# Tuning a nanobody against a pentatricopeptide repeat protein

The target is a pentatricopeptide repeat-containing protein from a plant of the 50 kb inversion clade, possibly just one domain of it.

Target sequence: MHGLGSGASIITFLKACKSSEQLKQVHASIIYRGLEQDQFLISLFIPLSHTLSTLSYTSSVFLRVLTPSTFLWNTLIKSHCHNNCFSQTLTVFARMKAHGVLPDTFTYPSVIKAYCTTCMLRKGKSLHGSAFRCGVHRDLYVATSLVNMYGKFEHIADARRVFDGMSKRSVVS

The binder is a 113-residue nanobody with this starting sequence: QVQLVESGGGLVQPGRSLRLSCAASGYSIKDLIMAWYRQAPGKQRELVASIDFEGDADYADSVKGRFTISRDNGKNTVYLQMNSLKPEDTAVYYCNVAGSDYWGQGTQVTVSS

A model of the two together, with the target as the first chain:
């Protein structure tokens, strides 16, 4: 494989990108240079594509990655959640699990927020159980997300138990 | 732009049943989480039931066991089956994409002897 293009120039173009037309030109350059499987480049592309283009286009770019890492799955989940696409956040999470990719501390805050906002209490409680079994339920961001969820659902005792179990270093929640 | 039209409300006696429908147009609901809400006079709008794209449902405690939310993606429609109706169920019922701030006219349900 001779003459691999520098990812640095693509990163520069991504940082300067301000329109869907520019985004499509950068995407064409990624394809032309054979970089569609460079998951770091795709991880920079996803949030930008969400801003400048459509959900459908962003999803299609992700789907072309043959073996997405946990990091890339989390990138898509976080991007959907930040753009208030909560149903799609949960759809991607379901696909992540179906592909056998285990959620981690970077997965849970977005998914808990999505279940909270879409009013899926039983699914949110199931995530709490999953976080506990994985030993990540005391991570600051995971715990804060759980407190917020239980508070919104008016499950005050559950919110209090999570809050009381949090590190005393946290003043949020 | 999503258009959701609620129907099936009416005046019924306590203990009777009603089925509410929510027909969507403008785009597909198949990948969306859908919900029914209600607002009684002088009260805040509250969640009644929600259903995800896999068909898993969640209910407010006050309606659990009496109400059933369902979806028919082929008809692009969400339903709320309301059994054993009580005067406390009297409200305007709204269908929405869960988490949306857009609200239509809703459908009135009145439970009175």
């Amino acid at each position: 494989m001779h003459g691999l293009g520098s990812g640095a120039s693509i990163i520069t173009f991504l940082k300067a990108c301000k329109s869907s037309e520019q985004l499509k030109q950068v995407h064409a350059s990624i394809i032309y240079r054979g970089l569609e499987q460079d998951q770091f480049l795709i991880s920079l592309f996803i949030p930008l594509s969400h801003t400048l283009s459509t959900l459908s286009y962003t999803s299609s770019v992700f789907l072309r990655v043959l073996t997405p890492s946990t990091f890339l799955w989390n990138t898509l989940i976080k991007s959907h959640c930040h753009n208030n696409c909560f149903s799609q956040t949960l759809t991607v999470f379901a696909r992540m699990k179906a592909h056998g990719v285990l959620p981690d501390t970077f997965t849970y805050p977005s998914v808990i927020k999505a279940y909270c906002t879409t009013c899926m209490l039983r699914k949110g409680k199931s995530l709490h159980g999953s976080a506990f079994r994985c030993g990540v339920h005391r991570d600051l961001y995971v715990a804060t997300s759980l407190v917020n969820m239980y508070g919104k659902f008016e499950h005050i005792a559950d919110a209090r138990r999570v809050f009381d179990g949090m590190s005393k270093r946290s003043v949020v929640s | 732009q999503v258009q959701l039209v609620e129907s099936g409300g009416g005046l019924v006696q306590p203990g009777r049943s009603l089925r509410l429908s929510c027909a969507a147009s403008g785009y597909s609901i198949k990948d969306l989480i859908m919900a029914w809400y209600r607002q009684a006079p002088g009260k805040q709008r509250e969640l009644v039931a929600s259903i995800d794209f896999e068909g898993d449902a969640d209910y407010a405690d006050s309606v659990k066991g009496r109400f059933t939310i369902s979806r028919d993606n082929g008809k692009n429609t969400v339903y709320l089956q309301m059994n054993s109706l009580k005067p406390e169920d009297t409200a305007v019922y709204y269908c929405n994409v869960a988490g949306s701030d857009y609200w239509g006219q809703g459908t009135q349900v009145t439970v009175s002897s």

The site on the target combines a helical stretch from Phe86 to Ala94 with a segment from Thr117 to Lys123. That segment is helical at both ends, has Cys119 and Met120 in a loop, and finishes with the positively charged Arg122 and Lys123. Numbering is sequential along each chain and follows no antibody scheme.

Every structure and binding verdict here comes from computation, not measurement. Each trial mutates the reference, the best design so far, and is compared with it.

## 1. What does a hydroxyl do at binder position 53?

F53Y is predicted to bind more weakly. In CDR2, Phe53 rests against the target's Leu90 and Thr91, whereas the tyrosine variant has no reliable placement. The added hydroxyl may be awkward on this largely nonpolar patch.

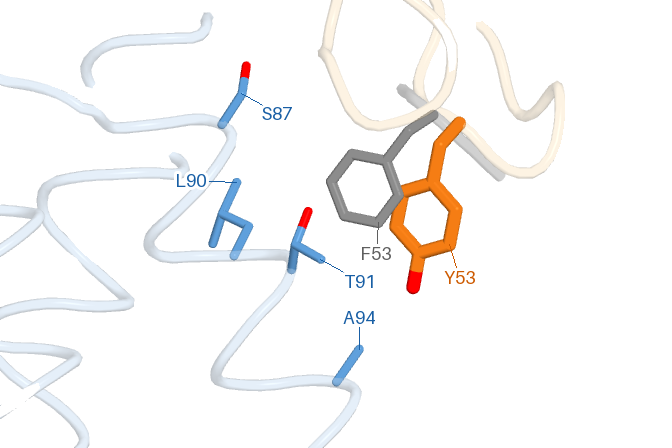
F53Y beside target Leu90 and Thr91, with the old side chain gray, the new one orange and target residues blue. Throughout, dashed lines are the polar contacts of just the one model drawn; only those that persist from model to model count as bonds in the text.

## 2. How does an acid fare at position 32?

L32D is predicted to be deleterious. Leu32 in CDR1 only grazes the target's Ser87 and Gln88, yet the mutant cannot be positioned with confidence. Such light contacts do not explain the loss.

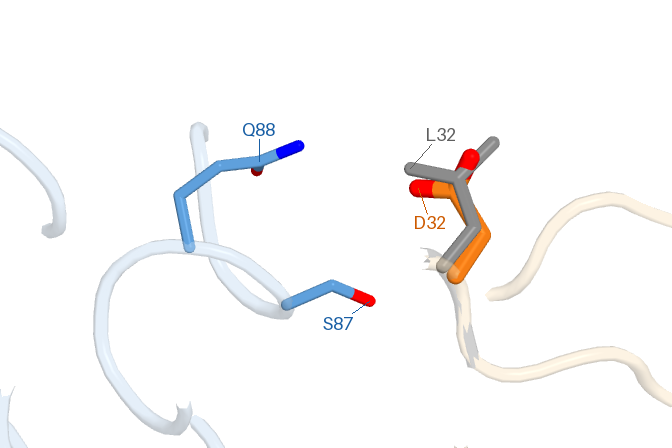
L32D near target Ser87 and Gln88.

## 3. What about conservative swaps at 33 and 52?

With I33L and D52E, computed binding goes down. Ile33 in CDR1 lies against the target's Thr118 and Met120, and its backbone hydrogen-bonds to Ser87. Asp52 in CDR2 touches Met120 and forms a salt bridge with Lys123. The variant's pose is uncertain, and this trial cannot separate the two mutations.

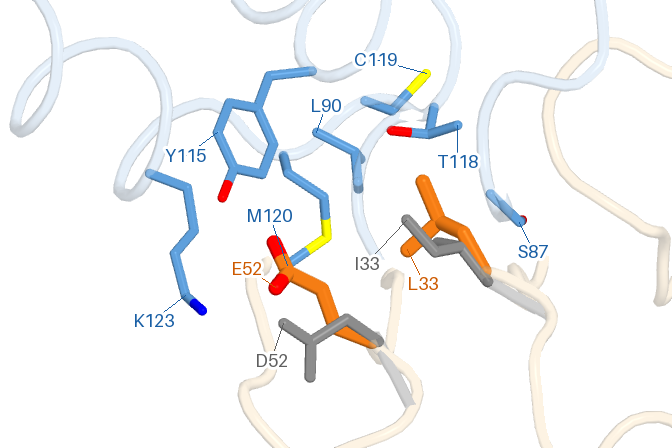
I33L and D52E overlaid on the reference pose, with target Ser87, Thr118, Met120 and Lys123.

## 4. How does tryptophan compare with Asp58?

D58W is expected to be a weaker binder. Asp58 in CDR2 runs along the target's Met120, Leu121 and Arg122, hydrogen-bonding to the backbone of the latter two. Tryptophan yields no dependable pose, perhaps because a bulky ring cannot accept hydrogen bonds as a carboxylate does.

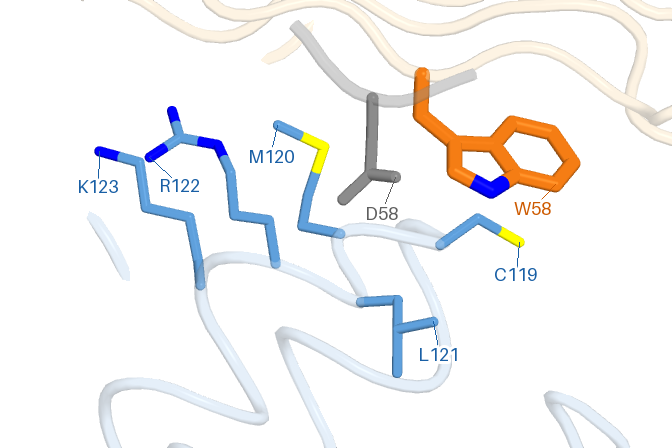
D58W alongside target Met120, Leu121 and Arg122.

## 5. What happens with leucine at position 50?

S50L is predicted to bind more weakly. Ser50 in CDR2 hydrogen-bonds to the backbone of the target's Cys119. Leucine is larger and has no hydroxyl to offer, which may be why its placement is unresolved.

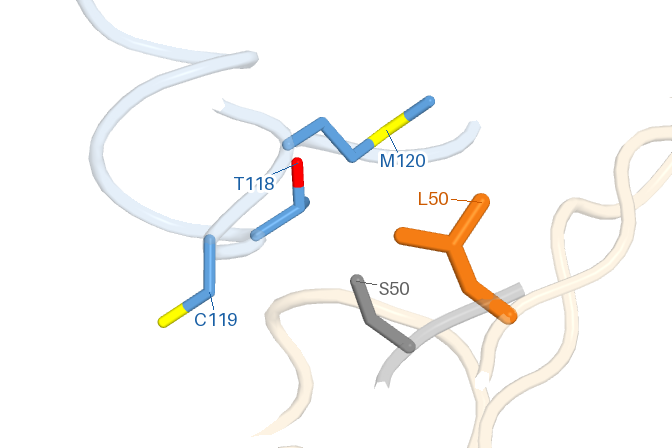
S50L next to target Thr118, Cys119 and Met120.

## 6. And with leucine at position 52?

Computed binding goes down with D52L, and no trustworthy complex emerges. Leucine could in principle suit the target's Met120, but it cannot reproduce Asp52's salt bridge to Lys123.

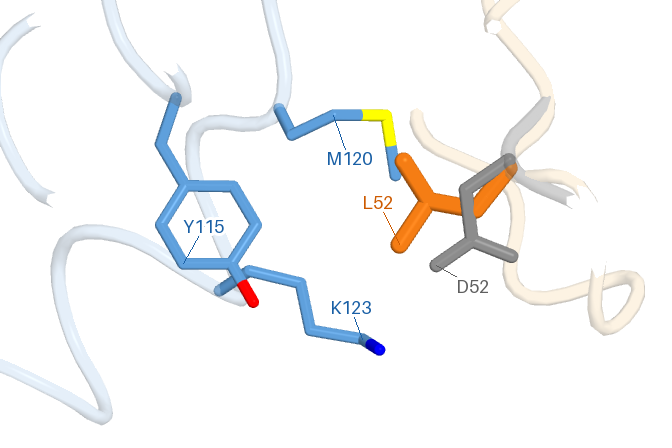
D52L overlaid on the reference pose, near target Met120 and Lys123.

## 7. How does position 53 respond to a charge?

F53D is predicted to be deleterious. The ring that covers the target's Leu90 and Thr91 gives way to a short acid, and the pose becomes uncertain. Together with the tyrosine result, this suggests a preference for a fully nonpolar side chain.

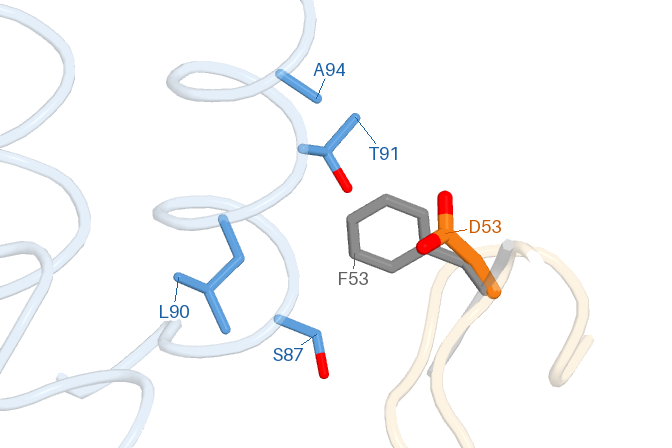
F53D overlaid on the reference pose, facing target Leu90, Thr91 and Ala94.

## 8. What does I33L do by itself?

I33L alone is expected to be a weaker binder, again without a reliable pose. Leucine matches isoleucine in size but branches farther from the backbone, so shape probably matters against the target's Thr118 and Met120. Since this could account for trial 3, the effect of D52E remains unknown.

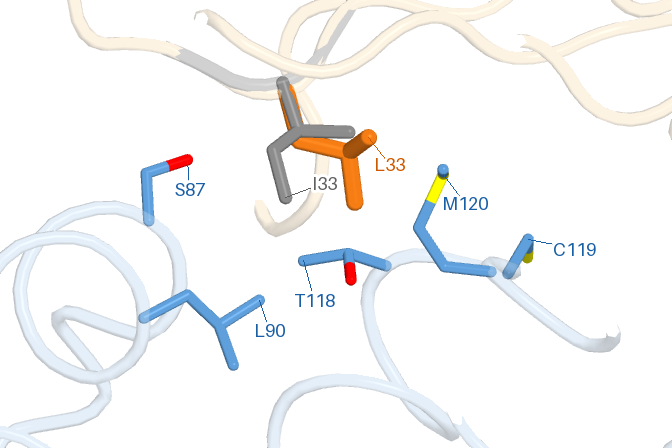
I33L overlaid on the reference pose, among target Ser87, Thr118 and Met120.

## 9. What do larger side chains do at 57 and 99?

The A57E and G99L variant is predicted to bind more weakly. The backbone of Ala57 in CDR2 hydrogen-bonds to the target's Arg122, while Gly99 in CDR3 just brushes Thr117. The variant has no convincing placement, and either mutation could be responsible.

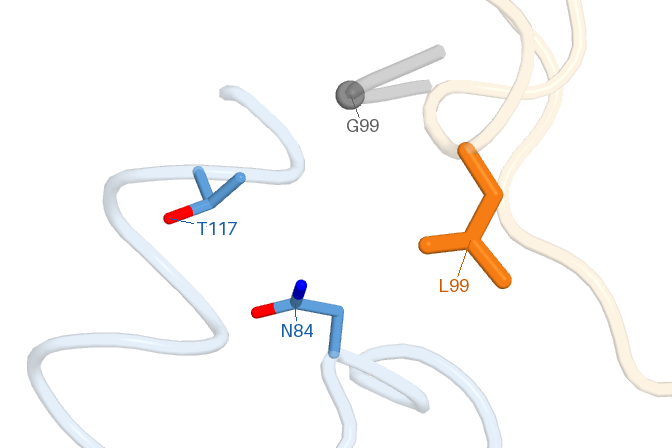
G99L overlaid on the reference pose, near target Asn84 and Thr117.

## 10. How does arginine compare with Tyr27?

Y27R is predicted to bind much more tightly and becomes the reference. Tyr27 in CDR1 has no consistent contact with the target, and Arg27 only skims Gln88. That is too little to explain so large a gain, though an indirect effect on the loop is possible.

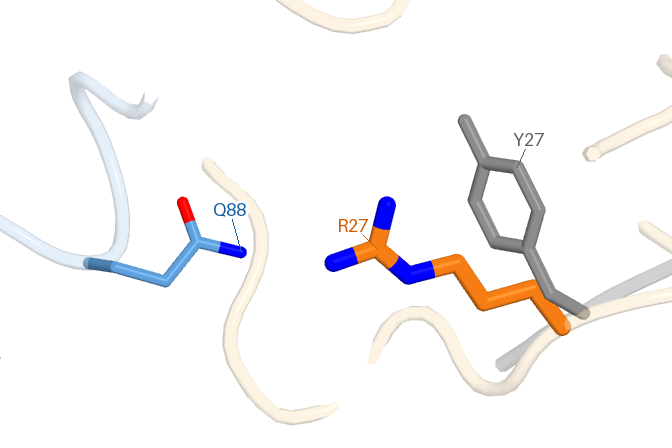
Y27R near target Gln88.

## 11. What if an acid moves from 56 to 50?

With S50D and D56S, computed binding goes down. The nanobody adopts a different pose, in which Asp50 forms salt bridges with the target's Arg122 and Lys123 instead of serine's hydrogen bond to Cys119. Ser56, also in CDR2, loses the packing and salt bridge that Asp56 makes with Lys123. The new charge pairs apparently do not make up for the original arrangement.

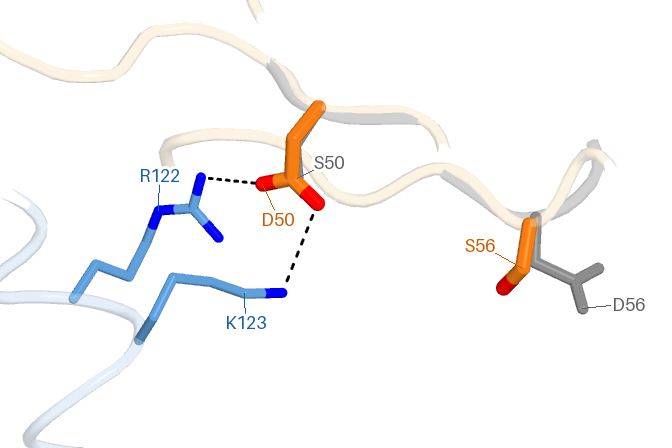
S50D and D56S with target Arg122 and Lys123, the old binder overlaid on the new pose.

## 12. What about tyrosine at 27 with proline at 98?

R27Y with A98P is expected to be a much weaker binder. The light touch on the target's Gln88 disappears. In CDR3, Pro98 sits against Thr118 as alanine does, and the binder's Ser50 gains a hydrogen bond to the Thr118 backbone. Undoing Y27R could explain the drop, so proline cannot be judged separately.

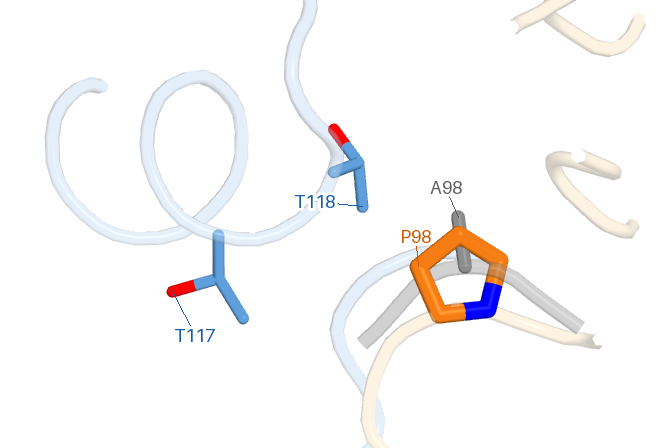
A98P beside target Thr117 and Thr118.

## 13. What follows from changing 31 and 99 together?

D31G with G99I is predicted to be strongly deleterious. In the reference, Asp31 in CDR1 lightly touches the target's Ser87 and Thr91, and Gly99 grazes Phe86 and Thr117. The variant's pose is unresolved. A looser CDR1 or a crowded CDR3 might be the cause.

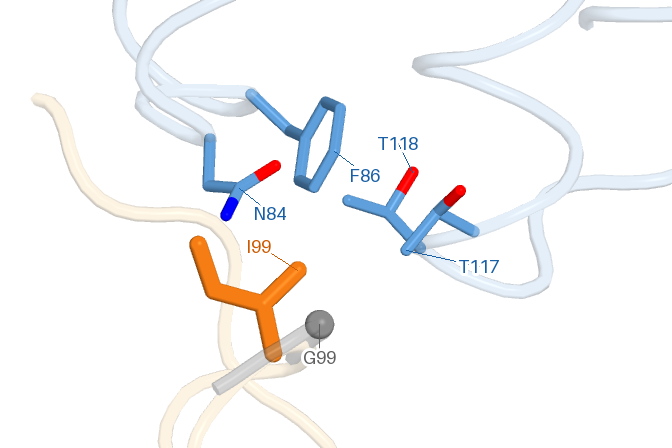
G99I near target Phe86, Thr117 and Thr118.

## 14. How does isoleucine fare at position 52?

Computed binding falls sharply with D52I, and no reliable pose remains. Like leucine, isoleucine cannot pair with the target's Lys123, suggesting that hydrophobic contact with Met120 is no substitute for the charge.

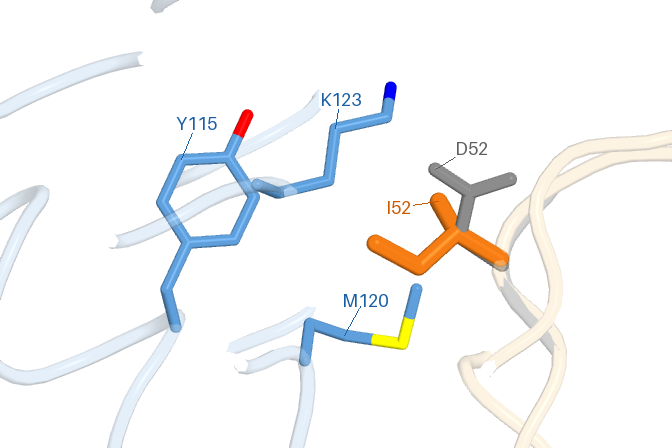
D52I overlaid on the reference pose, near target Met120 and Lys123.

## 15. What do valine at 33 and asparagine at 50 do?

I33V with S50N is predicted to be beneficial, and the pair enters the reference. Val33 keeps isoleucine's contacts and also packs against the target's Ser87. Asn50 hydrogen-bonds to the backbones of both Thr118 and Cys119.

Elsewhere, the binder's Phe53 reaches Ala94, while its framework Leu47 loses Cys119 and its Asp58 stops packing against Leu121. This trial alone cannot assign the credit.

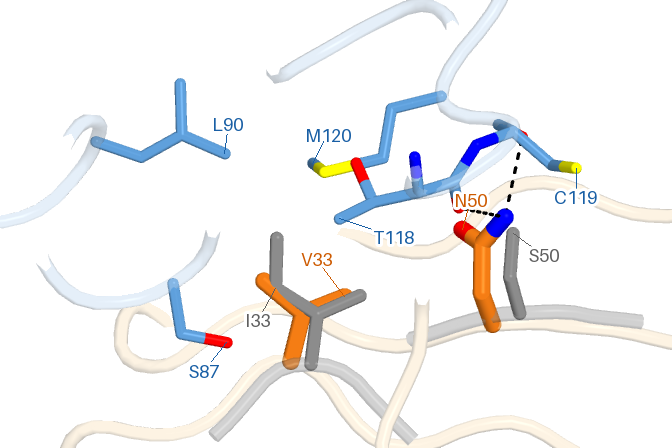
I33V and S50N among target Ser87, Thr118, Cys119 and Met120.

## 16. What does an acid do at position 99?

G99D is predicted to bind far more weakly. Gly99 sits at the edge of the target's Phe86, Thr117 and Thr118, and aspartate leaves the placement uncertain. Glycine may provide clearance or a needed backbone shape, which would also fit the leucine and isoleucine variants.

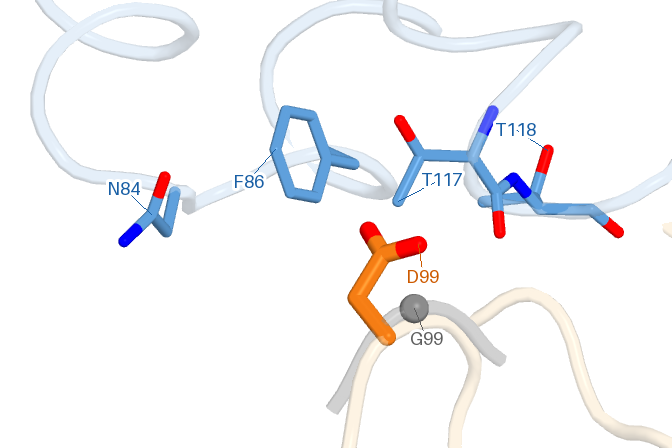
G99D overlaid on the reference pose, near target Phe86, Thr117 and Thr118.

## 17. How does D52I behave in the current reference?

D52I is again expected to be a much weaker binder, with no dependable pose. Asp52 still touches the target's Met120 and pairs with Lys123 in this background, so the missing salt bridge remains the likely cause.

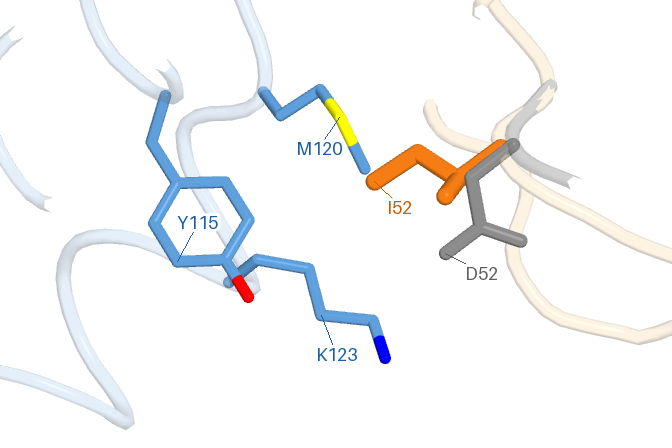
D52I overlaid on the current reference pose, beside target Met120 and Lys123.

## 18. How does serine compare with Asn50?

With N50S, computed binding goes up, and the mutation is kept. Ser50 gives up the hydrogen bond to the target's Thr118 but keeps the one to Cys119 and packs against that residue. The binder's Leu47 regains Cys119, and its Asp58 regains Leu121, so the smaller side chain seems to allow a closer fit.

This design differs from the trial 10 reference only by I33V, which isolates valine as a predicted improvement.

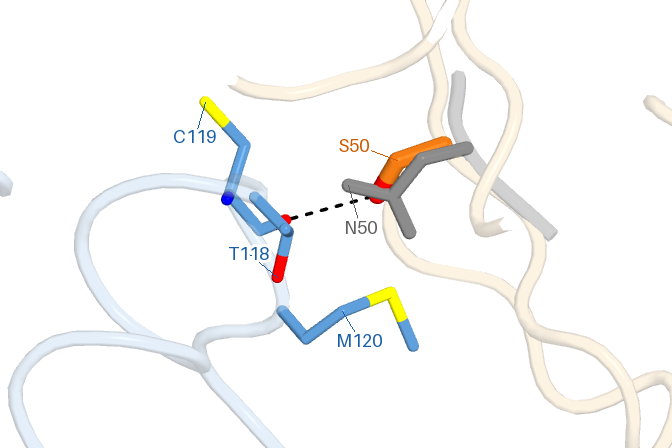
N50S beside target Thr118, Cys119 and Met120.

## What does this target want from a binder?

The best design carries Y27R and I33V. It has a confidently modelled interface and is predicted to bind much more tightly than the starting nanobody.

Final sequence: QVQLVESGGGLVQPGRSLRLSCAASGRSIKDLVMAWYRQAPGKQRELVASIDFEGDADYADSVKGRFTISRDNGKNTVYLQMNSLKPEDTAVYYCNVAGSDYWGQGTQVTVSS

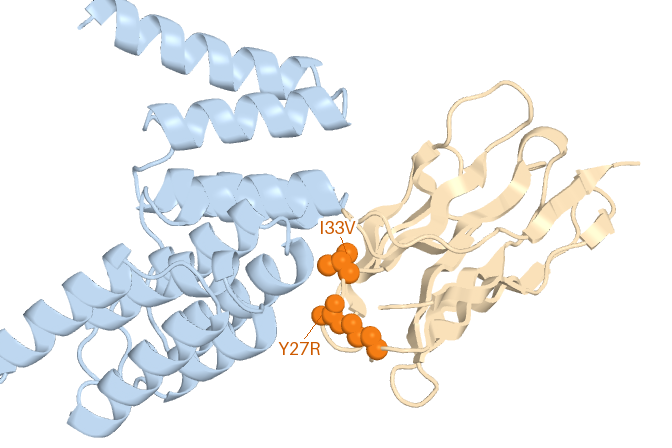
The final complex, with the target pale blue, the binder pale orange and the side chains that differ from the start as orange spheres.

The predictions favor an acidic CDR2. The binder's Asp52, Glu54 and Asp56 all pair with the target's Lys123, while Asp58 hydrogen-bonds to the backbone of Leu121 and Arg122. A small, polar Ser50 suits the backbone of Cys119, with Leu47 packing nearby.

For the nonpolar contacts, they favor a compact, beta-branched Val33 against the target's Ser87, Thr118 and Met120, and Phe53 over Leu90, Thr91 and Ala94. The binder's Ala98 adds contact with Thr118. Arg27 brings a large predicted gain that its contacts leave unexplained.

On the binder, the predictions argue against leucine or isoleucine at 52, tryptophan at 58, polar groups at 53, leucine at 33, aspartate at 32, and replacing Ser50 or Gly99 with anything larger.